Binder design against a SnoaL-like domain-containing protein from leotiomyceta

Target sequence: MAEQQAISELLHAYGAALDKGNVDETVALYTDDGVFMAPGYQPMVGTEALRKSYERVFASTRLDIEFDLLEIVITSAEWAFARSTATGTKLFIQRGDSEPHANQELFILRKVDGSWKIARYAFSSMKPIV

Starting binder sequence: GFKTPYDYILYLFENYDKKEALKRIEKYLIEDLGMYKRVAKERVAELEKELENEEIYNKIKYGDDTKERLKYIEALI

Folding the sequences together gives this model.
Amino acid sequence: MAEQQAISELLHAYGAALDKGNVDETVALYTDDGVFMAPGYQPMVGTEALRKSYERVFASTRLDIEFDLLEIVITSAEWAFARSTATGTKLFIQRGDSEPHANQELFILRKVDGSWKIARYAFSSMKPIV
Amino acid sequence: GFKTPYDYILYLFENYDKKEALKRIEKYLIEDLGMYKRVAKERVAELEKELENEEIYNKIKYGDDTKERLKYIEALI
């Protein structure tokens, strides 16, 4: 389906932006009122908060991950959700070493002016609690 | 400024005693990084317990191996 393909392209662009550590590319994939929800933190709401969040993340770490889209569900003309996993390694830039990265992810997607964007993104770790 | 949050945390340990540094770290996590207060208090308390080992505290405050120092404070964020 054309809509499922467009959403797939959006989410792979998101994964690619993360791998590049490109703040502007990452933030541009969200709606203007987009929300990033990371464990332990208040939700980061809107373009400016999103930019600050990704600037912090990309200054400290870089991901080298395989992105696996598990499910895309189009719920209306302008709304969808998707589930994915991101597995691979997280590089710590200042430390110069890495650790396993394994997250399961939920995206709420909205079509804005003919283009699919990330409206809400949340993730949780797939790694054992230790 | 500081390039990363970890650079700021190391600066706090270098420039304040243990008790004051931990207090400032907790405030930073909550107010600057947006961490929930309960989570920040728990993470700082866990680090404080670990710093009862003076060898670890001295490595963080006075050490010259940045990679080793960062490993001790990674769990804060």

All structures and outcomes here are computed predictions, and none has been confirmed by experiment.

Round 1. What does p.Glu74Gln, in the binder's fifth helix, do to the starting design? Result: A predicted gain, and the edit is kept. Glu74 forms a salt bridge with target Arg95 but lies near the like charge of target Glu99. Neutral Gln74 hydrogen-bonds to Arg95 and still rests against target Phe92, so relief of repulsion may help in this setting.

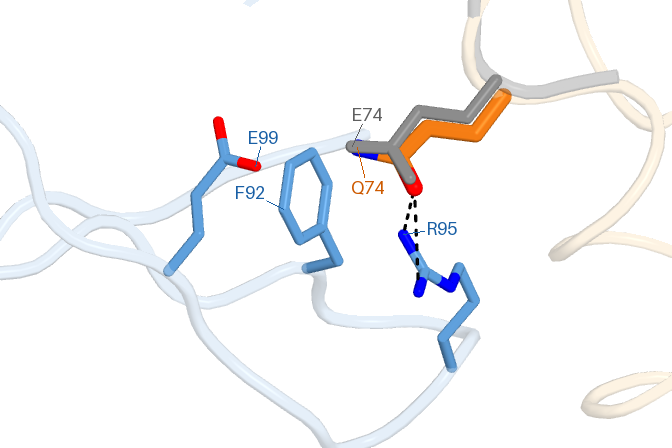
Position 74 in p.Glu74Gln, with the old side chain gray, the new one orange, and target Phe92, Arg95 and Glu99 blue. In every panel, a dashed line is a polar contact in that particular model; a bond that most other predictions lack is treated as absent in the text.

Round 2. How does p.Tyr6Trp + p.Met35Gln compare with the best design so far? Result: The pair brings a large predicted loss and is dropped. Trp6 packs against and hydrogen-bonds to target Ser60 and Gln94, which Tyr6 only grazes, and Gln35 adds a hydrogen bond to target Tyr41. Binder Thr4 and Asp7 lose their bonds to Gln94, but neither edit can be blamed individually.

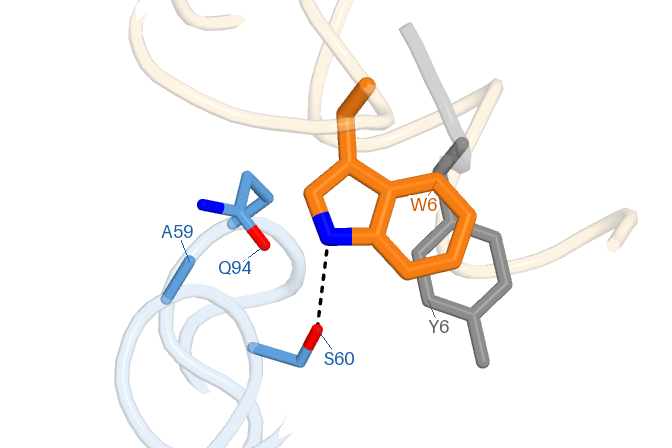
The p.Tyr6Trp edit beside target Ala59, Ser60 and Gln94.

Round 3. What follows from p.Tyr36Lys + p.Ile77Leu, both in binder loops? Result: A large predicted loss, so both are discarded. Tyr36 normally lies against target Gly40, Tyr41 and Gln42, and Ile77 makes a backbone hydrogen bond to Tyr41. The variant cannot be placed reliably on the target, leaving the cause open.

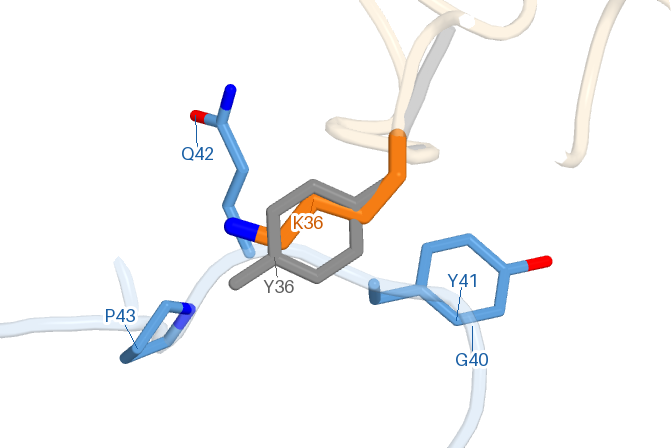
The p.Tyr36Lys edit, overlaid on the earlier pose, with target Gly40, Tyr41, Gln42 and Pro43.

Round 4. How does p.Pro5Trp + p.Thr66Ile, in the first and fifth helices, fare? Result: Both edits carry forward with a predicted gain. Trp5 retains proline's contact with target Arg56 and adds packing and a hydrogen bond at target Ser60. Ile66 meets target Gln94, whereas Thr66 has no stable partner, and binder Tyr6 replaces Thr4 and Asp7 in bonding to Gln94. The larger side chains plausibly cover more surface, though the credit cannot be divided.

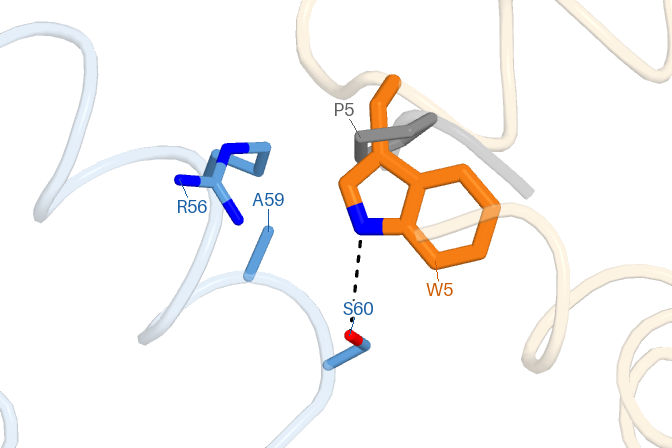
The p.Pro5Trp edit near target Arg56, Ala59 and Ser60.

Round 5. What is the effect of p.Tyr36Asn + p.Leu70Ile? Result: The predicted loss is large, and neither is kept. Asn36 preserves the backbone bond to target Gly40 but lacks the aromatic ring's packing. Ile70 touches target Gln94 but, unlike leucine, misses target Arg95. Either change could matter.

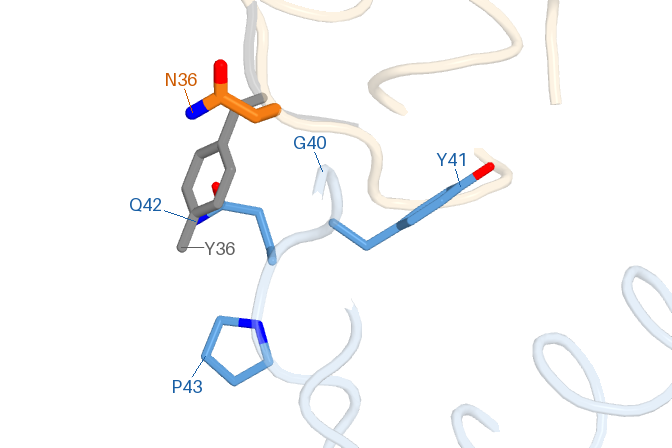
The p.Tyr36Asn edit alongside target Gly40, Tyr41, Gln42 and Pro43.

Round 6. What does p.Lys67Gly do in the fifth helix? Result: It gives a predicted gain and joins the best design so far. Lys67 lies against target Arg95, while glycine only brushes Gln94 and Arg95, and binder Leu70 also loses its Arg95 contact. Removing the side chain may relieve crowding, as well as the pairing of two positive charges.

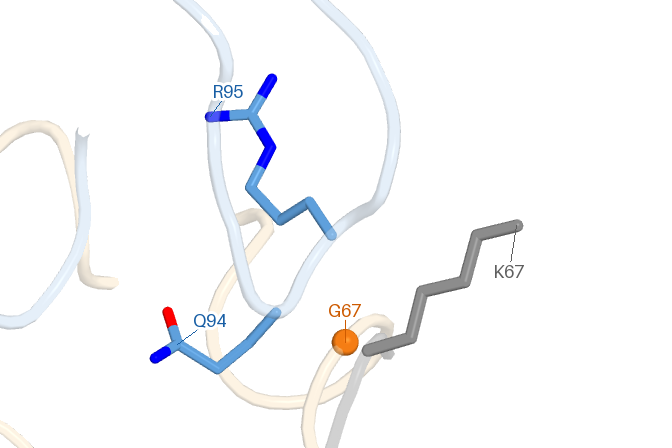
The p.Lys67Gly edit next to target Gln94 and Arg95.

Round 7. How does the loop edit p.Met35Ile fare? Result: There is essentially no predicted change, and Met35 stays. Both hydrophobic side chains sit against target Tyr41, which may explain the tolerance. Neighbouring binder Tyr36 loses its packing on target Gly40, Tyr41 and Gln42 at no evident cost.

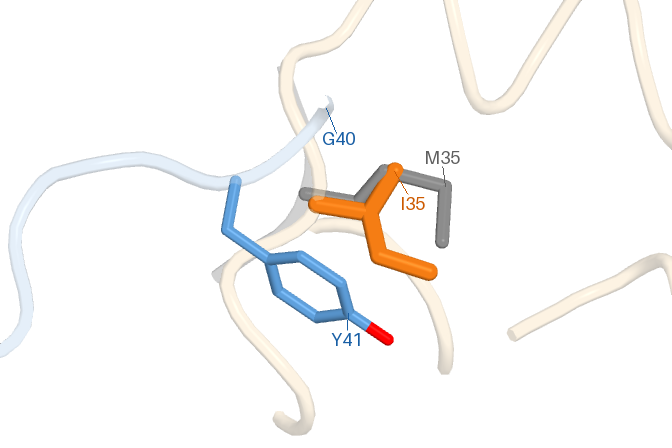
The p.Met35Ile edit with target Gly40 and Tyr41.

Round 8. What happens with p.Gly67Lys + p.Gln74Glu, which restores two starting residues? Result: A predicted loss rules the pair out. Lys67 returns to target Arg95, and binder Ile66 loses target Gln94. Gln74 by now hydrogen-bonds to target Ser60 and packs against Phe92, and Glu74 does the same, making lysine the likelier cause.

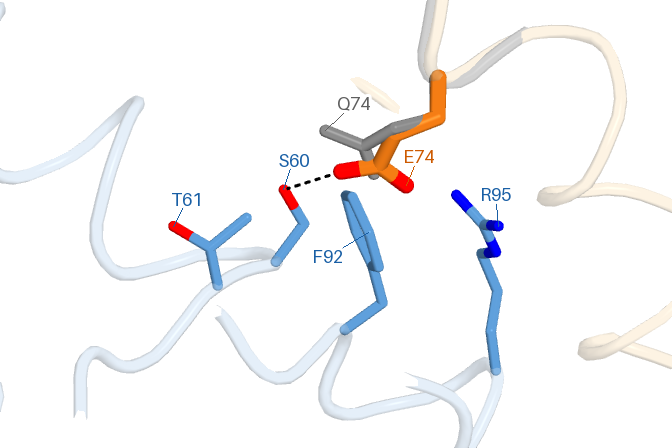
The p.Gln74Glu edit among target Ser60, Thr61, Phe92 and Arg95.

Round 9. What does p.Arg43Leu do in the binder's third helix? Result: It produces a predicted loss and is set aside. Arg43 only skims target Pro39 and Tyr41, and leucine makes no lasting contact. Binder Tyr36 loses its packing, but that is harmless in round 7, so the contacts do not fully explain the outcome.

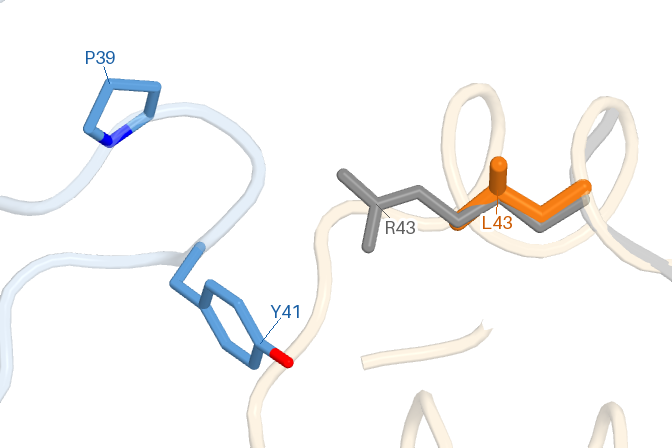
The p.Arg43Leu edit near target Pro39 and Tyr41.

Round 10. How does p.Arg43Tyr + p.Leu70Ile compare? Result: Both are dropped after a large predicted loss. Tyr43 lacks arginine's faint target contacts, while Ile70 meets target Gln94 as leucine does. Binder Tyr36 loses its packing on target Gly40, and binder Ile77 its bond to target Tyr41. This round alone cannot separate the edits.

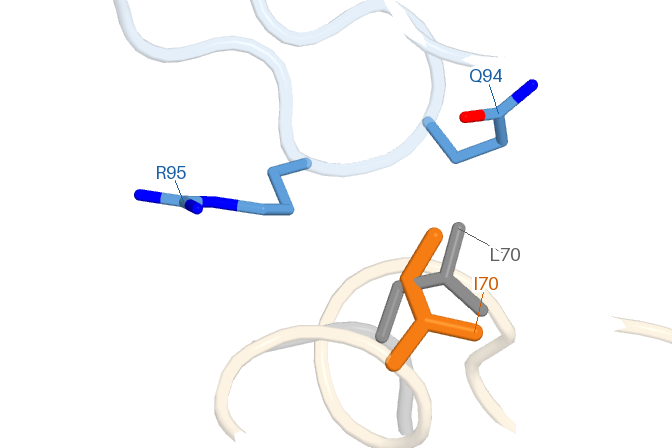
The p.Leu70Ile edit beside target Gln94 and Arg95.

Round 11. What comes of p.Leu70Ser? Result: A predicted loss, so Leu70 remains. Leucine packs against target Gln94, whereas serine scarcely reaches Gln94 or Arg95. A short polar side chain probably leaves this surface poorly covered.

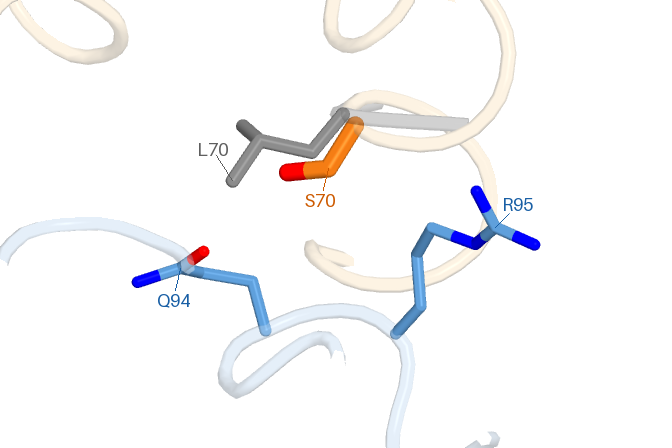
The p.Leu70Ser edit with target Gln94 and Arg95.

Round 12. What is the outcome of the loop edit p.Gly34Leu? Result: The edit is rejected with a large predicted loss. Gly34 makes a backbone-to-backbone hydrogen bond with target Gln42, and the variant finds no dependable binding position. Glycine may permit a turn or a close approach that leucine cannot manage.

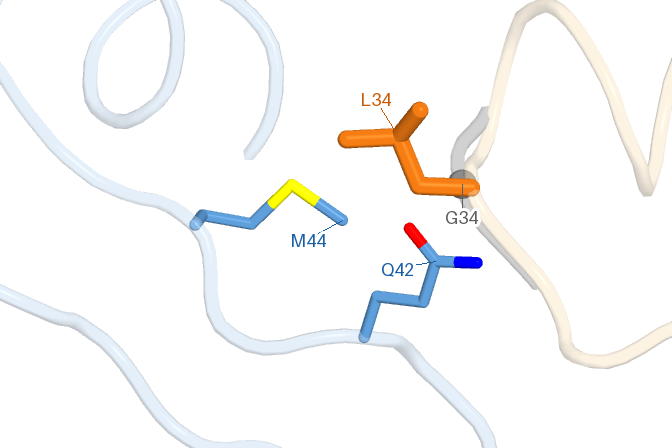
The p.Gly34Leu edit, overlaid on the earlier pose, with target Gln42 and Met44.

Round 13. How does p.Gly67Phe fare? Result: The predicted loss is large, and glycine stays. Phe67 presses against target Gln94 and Arg95, which glycine only grazes. Since phenylalanine is uncharged, bulk itself appears unwelcome here, even when it adds contacts.

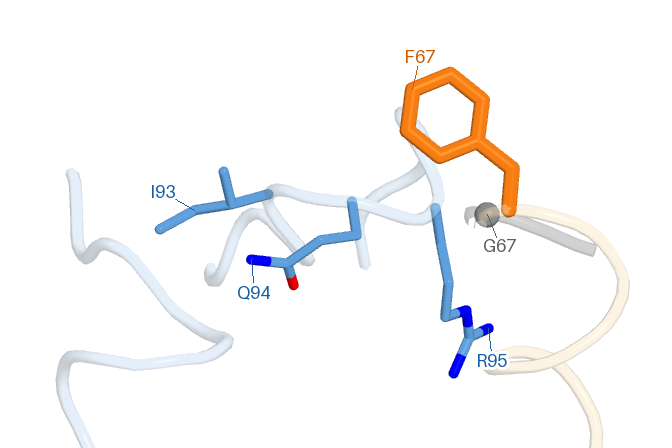
The p.Gly67Phe edit by target Ile93, Gln94 and Arg95.

Round 14. What does p.Arg43Tyr do alone? Result: It gives a large predicted loss and is not kept. Tyr43 has no stable target partner, binder Ile77 again loses its bond to target Tyr41, and binder Gln74 trades its bond to target Ser60 for packing against Arg95. Arg43 may support the interface indirectly, and this edit could account for round 10 by itself.

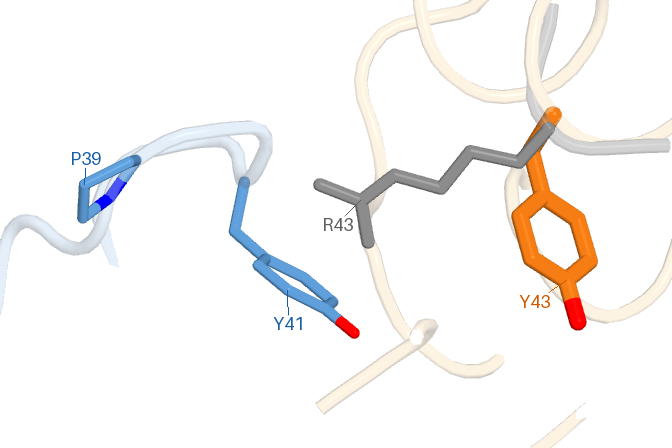
The p.Arg43Tyr edit near target Pro39 and Tyr41.

Round 15. What follows from p.Tyr36Asn + p.Leu70Met? Result: The prediction is about level, so the best design so far stands. Asn36 again keeps only the backbone bond to target Gly40, while flexible Met70 reaches target Arg95 as well as Gln94. This casts suspicion on the beta-branched Ile70 in round 5, although position 67 has since changed and methionine might be offsetting a cost of asparagine.

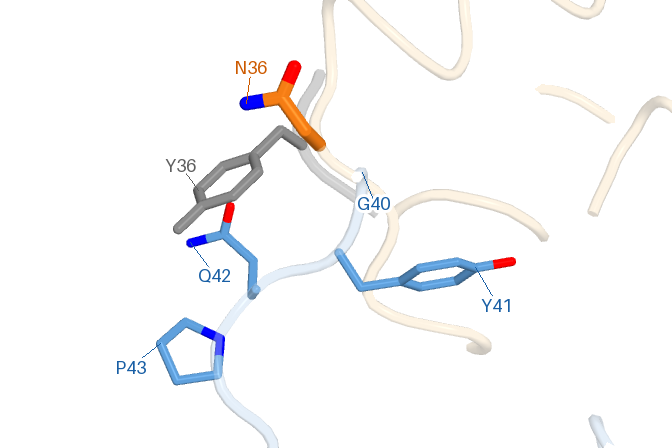
The p.Tyr36Asn edit with target Gly40, Tyr41, Gln42 and Pro43.

Round 16. How does p.Gln74Tyr compare? Result: A predicted loss leaves Gln74 in place. Tyrosine packs against target Ser60, Phe92 and Arg95 and hydrogen-bonds to target Gln94, but gives up glutamine's bond to Ser60. That bond, or a slimmer side chain, may matter more than the added contacts.

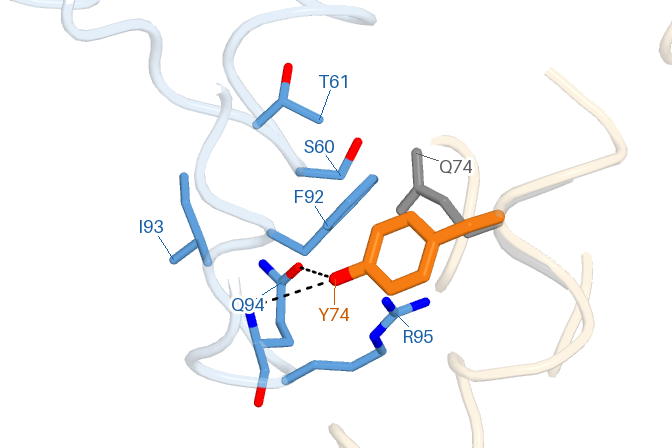
The p.Gln74Tyr edit among target Ser60, Thr61, Phe92, Ile93, Gln94 and Arg95.

Round 17. What is the effect of p.Gly67Ile? Result: It brings a large predicted loss and is discarded. Ile67 lies against target Arg95, and binder Ile66 loses target Gln94, as it does with lysine. All three larger residues tried here fare worse than glycine, suggesting that this spot needs clearance.

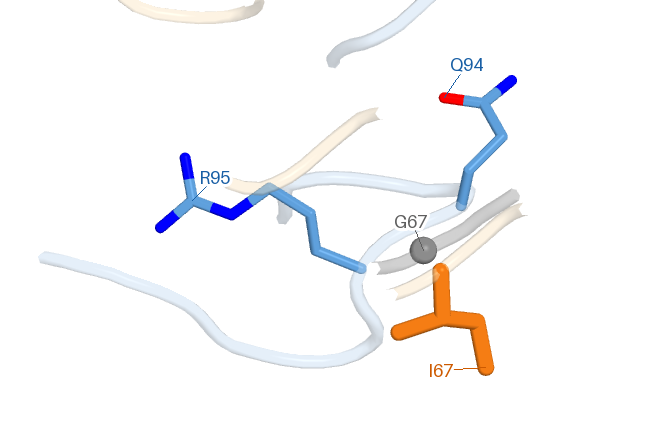
The p.Gly67Ile edit next to target Gln94 and Arg95.

Round 18. What does p.Gln74Glu do alone? Result: No clear predicted change, and Gln74 is retained. Glutamate keeps the bond to target Ser60 and the packing against Phe92, and binder Leu70 regains target Arg95. This points to Lys67 as the problem in round 8 and suggests that glutamine's early advantage depends on its surroundings.

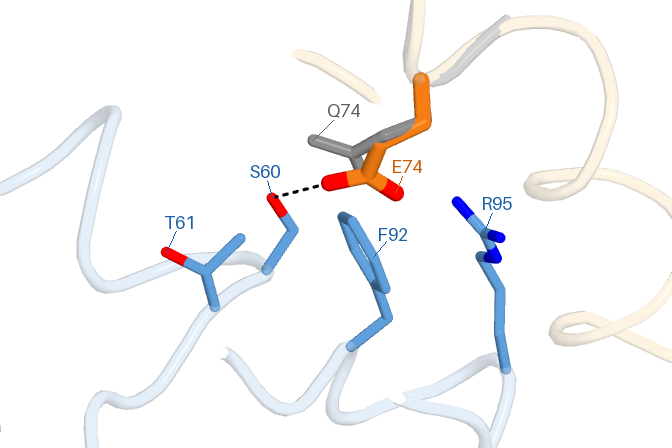
The p.Gln74Glu edit with target Ser60, Thr61, Phe92 and Arg95.

The best design overall comes from round 6 and carries p.Pro5Trp + p.Thr66Ile + p.Lys67Gly + p.Glu74Gln. It shows a large predicted gain over the start, with a confidently modelled interface.

Final binder sequence: GFKTWYDYILYLFENYDKKEALKRIEKYLIEDLGMYKRVAKERVAELEKELENEEIYNKIKYGDDIGERLKYIQALI

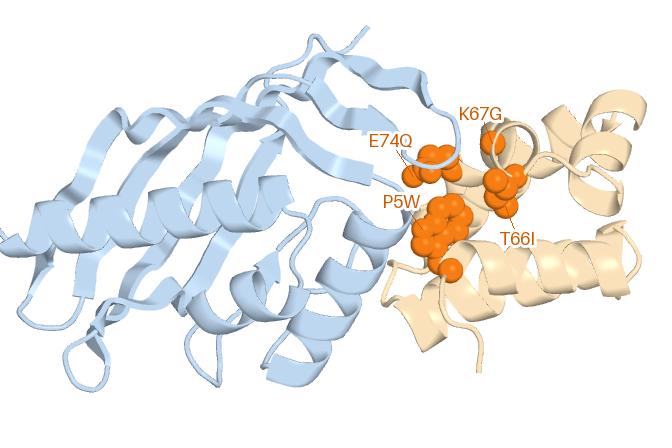
The whole final complex, with the target pale blue, the binder pale orange, and side chains that differ from the start as orange spheres.

Along the target loop from Gly40 to Gln42, the predictions favor backbone hydrogen bonds from binder positions 34 and 36, with glycine at 34 and a hydrophobic methionine or isoleucine at 35 against target Tyr41. Binder Ile77 also bonds to Tyr41, while the ring of Tyr36 seems less essential. Binder Arg43 is preferred over leucine or tyrosine despite its minimal contact.

At target Arg56, Ala59 and Ser60, they favor the aromatic binder residues Trp5 and Tyr6. Around target Phe92, Gln94 and Arg95, they favor hydrophobic Ile66, leucine or perhaps methionine at 70, glycine at 67, and glutamine or glutamate at 74 to bond with Ser60. The support for Trp5 and Ile66 applies to them as a pair.

The predictions argue against bulk at binder positions 34 and 67, serine and possibly isoleucine at 70, and tyrosine at 74. Extra contacts around target Gln94 and Arg95 do not by themselves improve predicted binding.